Student: One helix of this target, an Hpt domain-containing protein from Dyella, carries an exposed glycine, leaving a bare spot where a side chain would stand. A nanobody is modelled against that face.

The target is MRPVPAHRSSLIHSAEAREIFISGCEADLKVIRRAQRSRDKDSLFRRLHALRGALIVFGETETAVLCEHAEEDLRRHSVSTCAATLRHFEEAIRAVIEIYKRCHGCDGARRRDQQTGRDRL

The starting nanobody is QVQLQESGGGLVQAGGSLRLSCAASGNIFSINFMGWYRQAPGKERELVAGIFDNGNKIYADSVKGRFTISRDNAKNTVYLQMNSLKPEDTAVYYCAVLGTLPDDPYGWYNYWGQGTQVTVSS

Tutor: That glycine is target G53, numbering sequentially along each chain rather than by antibody convention. All structures and outcomes here are computed, with no experimental confirmation. Each step makes substitutions in the parent, the best binder so far.

Student: Is F52Y/P105I a predicted downgrade from the parent?

Tutor: Yes, a large one, with no reliable pose. Binder F52 in CDR2 packs against target A54, V57 and F58, a nonpolar patch that may reject a hydroxyl. Replacing P105 could also loosen CDR3, whose backbone hydrogen-bonds to target H49. Either could be responsible.

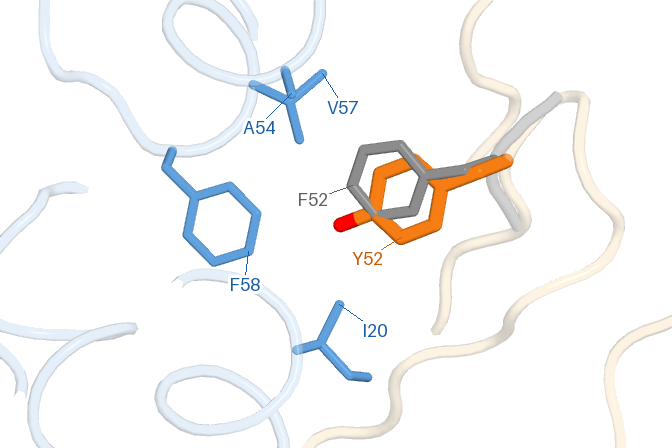
F52Y on the parent's pose near target A54, V57 and F58, with the old side chain gray, the new orange and target residues blue. Dashes in these pictures mark polar contacts in a single prediction; only those that persist from model to model count as bonds in the text.

Student: With T100V/Y106F, would the modelled complex be more or less stable?

Tutor: Less stable. Both substitutions remove CDR3 hydroxyls. Position 100 still only grazes target H49, and F106 keeps the tyrosine's contacts, including target F45 and R75. However, the pose shifts, separating binder N32 from target A50 and G53, and binder F52 from target A54.

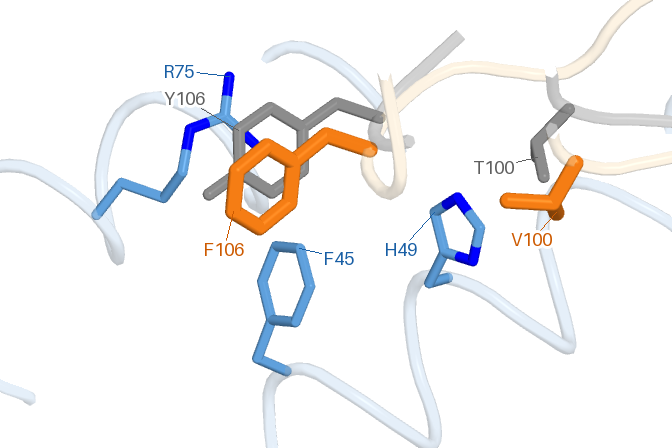
T100V/Y106F beside target F45, H49 and R75.

Student: Should I prioritize I58L/L101R?

Tutor: Yes, predicted binding rises, and this becomes the parent. In CDR2, I58 packs against target I20, while leucine also reaches target A17 and F58. Branching farther from the backbone may suit that patch. CDR3 position 101 makes no consistent contact either way, so its contribution is unclear.

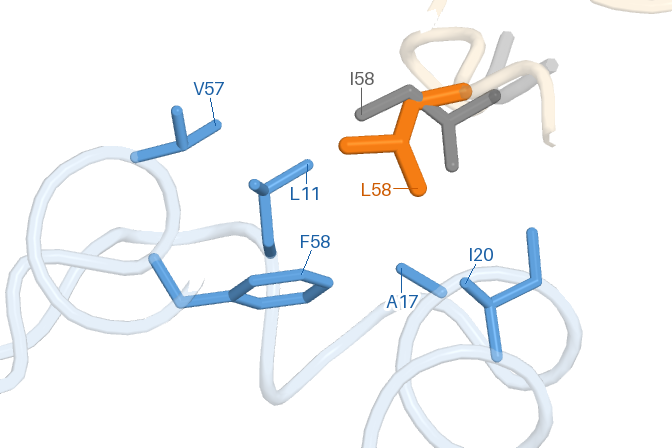
I58L among target A17, I20 and F58.

Student: What happens to binding with L98A/P105V?

Tutor: It is predicted to fall sharply, and no convincing pose emerges. Binder L98 in CDR3 covers target G53 and I56, which alanine is probably too short to do. The loop also loses its proline, confounding the two effects.

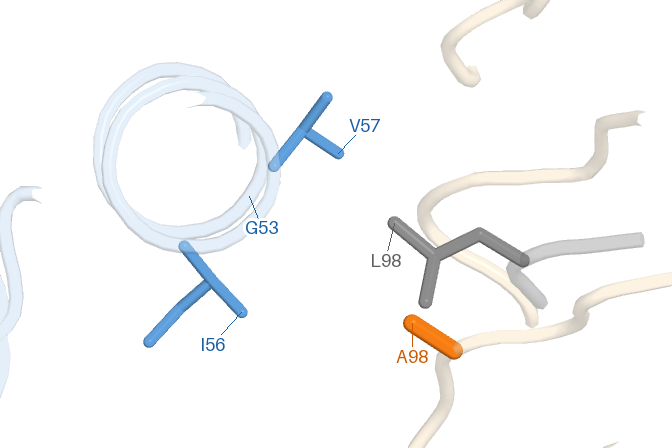
L98A near target G53, I56 and V57.

Student: Is N32P/L58I predicted to strengthen or weaken binding?

Tutor: To weaken it greatly, leaving no dependable pose. Binder N32 in CDR1 hydrogen-bonds to the backbone of target A50; proline cannot donate that bond and may distort the loop. Isoleucine at 58 already works in the starting pose, so proline is the likelier cause.

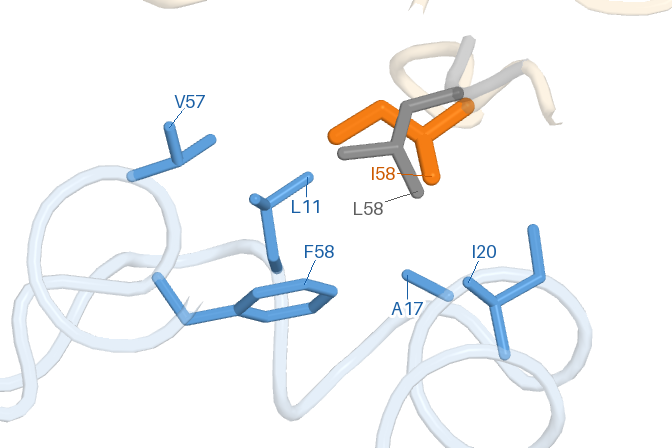
L58I on the parent's pose near target A17, I20 and F58.

Student: Evaluate the effect of L58V/Y106R on affinity.

Tutor: Predicted affinity drops steeply, and the nanobody docks differently. V58 merely brushes target L11 and S14, and R106 target A27. Valine may lack reach, while arginine at the tyrosine's old site would bring positive charge near target R52 and R75.

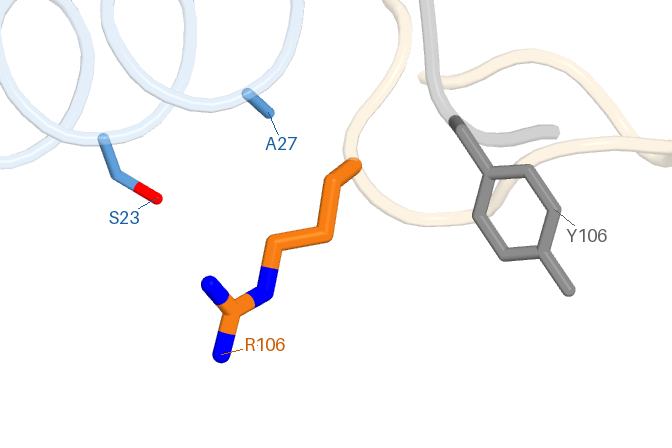
Y106R near target S23 and A27, with the parent laid onto the new pose.

Student: Should L98Y/Y106L count as a downgrade?

Tutor: Yes, a severe predicted downgrade, without a credible pose. Tyrosine may be too bulky over target G53 and I56, while leucine removes the flat ring lying against target F45 and R75.

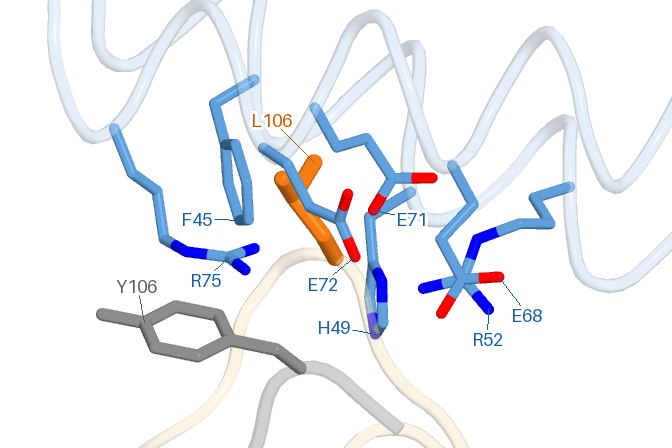
Y106L on the parent's pose near target F45, H49, R52 and R75.

Student: Would N32S/F33L make the complex more or less stable?

Tutor: Much less stable, in the prediction. Serine loses the hydrogen bond to target A50 and only skims target G53, A54 and V57, though L33 retains the contact with V57. The pose shifts: binder L58 gains target L11 but loses target F58, and binder F52 and K64 lose packing too. Shrinking both CDR1 residues may leave the helix poorly covered.

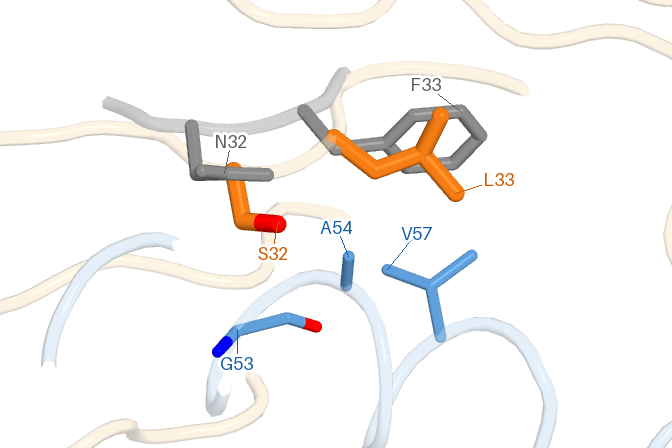
N32S/F33L near target G53, A54 and V57, with the parent laid onto the new pose.

Student: Does N32F/G99A deserve priority?

Tutor: Yes, computed binding rises, making it the parent. Phenylalanine gives up the hydrogen bond but spreads across target A50, G53, A54 and V57, suggesting that nonpolar coverage can compensate. As the pose shifts, binder L58 gains target L11 and binder F52 loses target A54. A99 has no stable contact, but might stiffen CDR3.

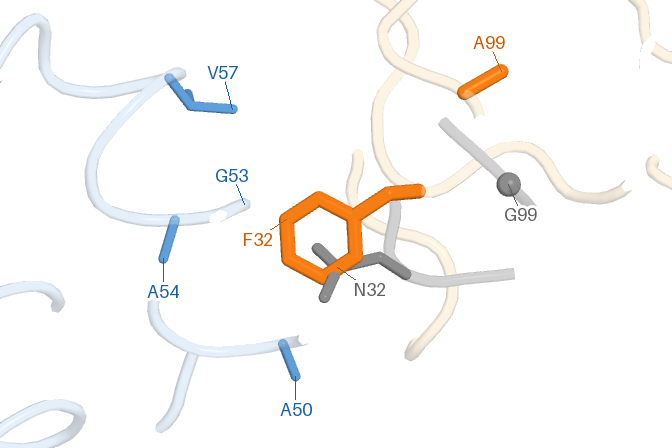
N32F/G99A with target A50, G53, A54 and V57.

Student: What does F32L/Y59F do to binding?

Tutor: It is expected to go up, so both substitutions carry forward. L32 packs only on target G53, yet binder F52 regains target A54, binder D53 forms a salt bridge with target R120, and binder N54 packs against that arginine. The smaller leucine may let CDR2 settle closer. Position 59 just grazes target S14 either way, and neither substitution is isolated.

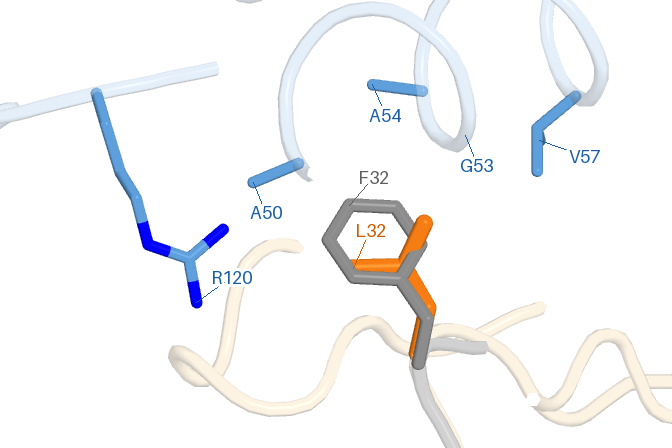
F32L with target A50, G53, A54, V57 and R120.

Student: Does the prediction for N56Q/L58I show stronger or weaker binding?

Tutor: Weaker. In CDR2, Q56 keeps asparagine's packing on target I20 but loses its hydrogen bond to target R118. Isoleucine makes only glancing contacts where leucine packs against target L11, A17 and F58. Binder D53 and N54 also lose target R120, and a new hydrogen bond from binder D61 to target S14 apparently cannot compensate.

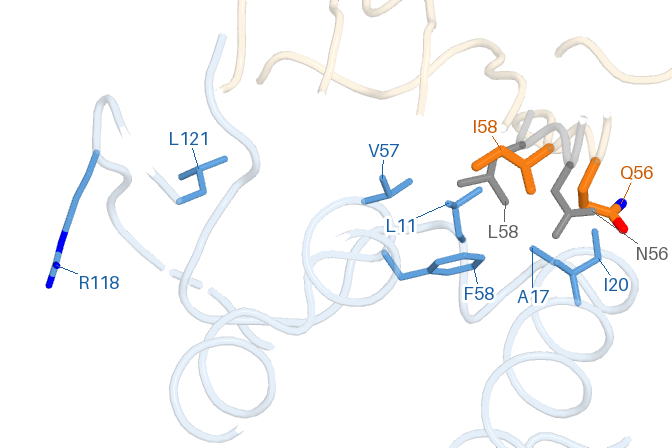
N56Q/L58I among target L11, A17, I20, F58 and R118.

Student: How does F59T/L98M affect affinity?

Tutor: Modelled affinity decreases greatly. Methionine keeps target G53 and I56 and adds V57, while T59 loses only a faint touch with target S14. The contacts don't explain so large a drop.

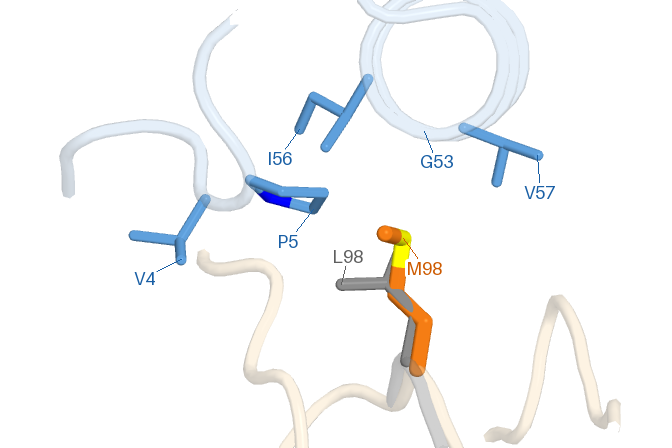
L98M beside target G53, I56 and V57.

Student: Is D53Y/L98S a downgrade?

Tutor: Yes, a large predicted one, with no trustworthy pose. Tyrosine removes the charge that pairs with target R120, and serine puts a small polar group where leucine covers target G53 and I56. Both plausibly hurt.

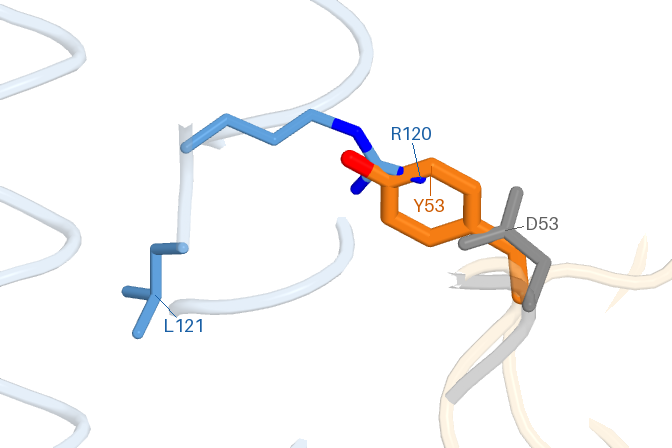
D53Y on the parent's pose near target R120 and L121.

Student: Would the complex be more or less stable with D53N/L58M?

Tutor: It is modelled as far less stable, without a settled pose. Asparagine resembles aspartate but cannot form the salt bridge to target R120. Flexible methionine may fit target L11, A17 and F58 less snugly than leucine.

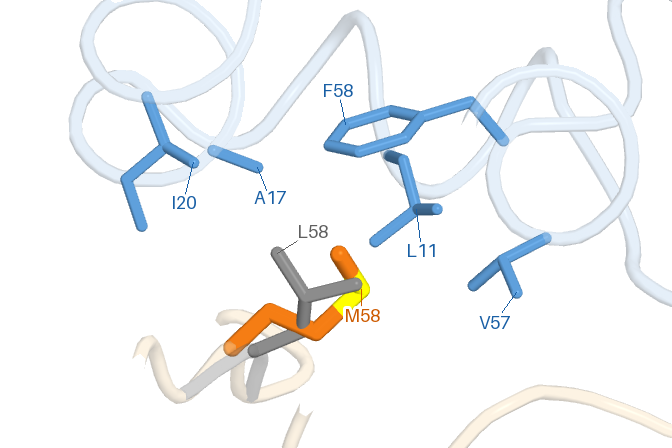
L58M on the parent's pose near target L11, A17 and F58.

Student: Should I prioritize F59Y/L98I?

Tutor: No, predicted binding falls sharply and the pose becomes uncertain. Tyrosine at 59 is tolerated in earlier parents, so suspicion falls on isoleucine, whose branch next to the backbone may fit poorly over target G53 and I56.

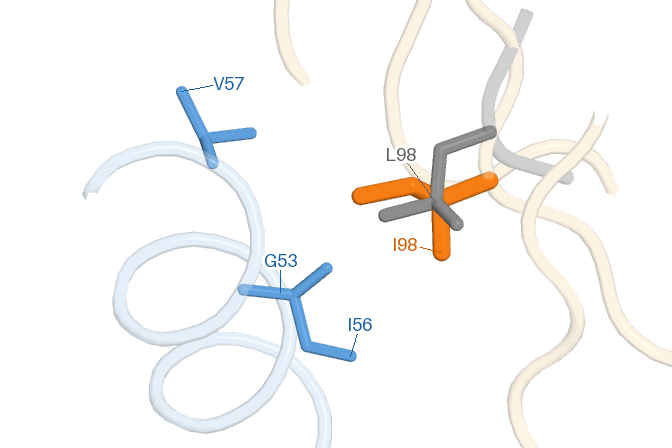
L98I near target G53, I56 and V57.

Student: Which design is best overall?

Tutor: The one from the F32L/Y59F step. It carries N32L/I58L/Y59F/G99A/L101R relative to the start and is predicted to bind far better, with a confidently modelled interface.

Its sequence is QVQLQESGGGLVQAGGSLRLSCAASGNIFSILFMGWYRQAPGKERELVAGIFDNGNKLFADSVKGRFTISRDNAKNTVYLQMNSLKPEDTAVYYCAVLATRPDDPYGWYNYWGQGTQVTVSS

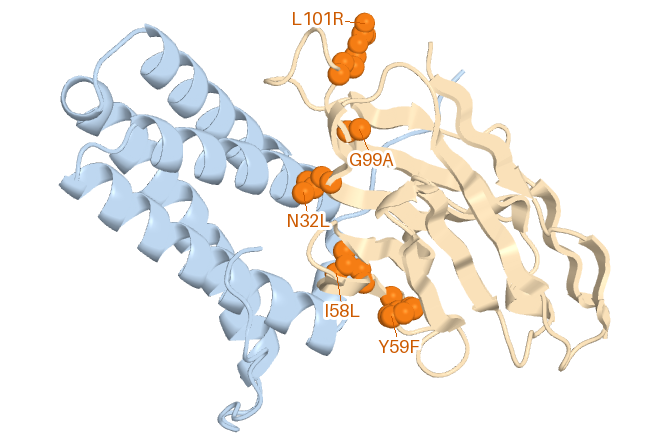
The final complex, with the target pale blue, the binder pale orange and side chains differing from the start as orange spheres.

Student: What does this target want from a binder?

Tutor: The predictions favor nonpolar cover around target G53, A54, I56 and V57, supplied by binder L32, F33, F52, L98 and W108. They favor leucine at binder 58 against target L11, A17 and F58, tyrosine at 106 against target F45 and R75, and P105 in the loop that hydrogen-bonds to target H49. Around the edge, binder D53, N56 and K64 supply polar partners for target R120, R118 and E16.

They argue against replacing binder L98, P105 or Y106, removing the charge of D53, putting proline or serine at 32, or swapping L58 for isoleucine, valine or methionine. Every substitution comes paired with another, so these individual preferences remain inferences.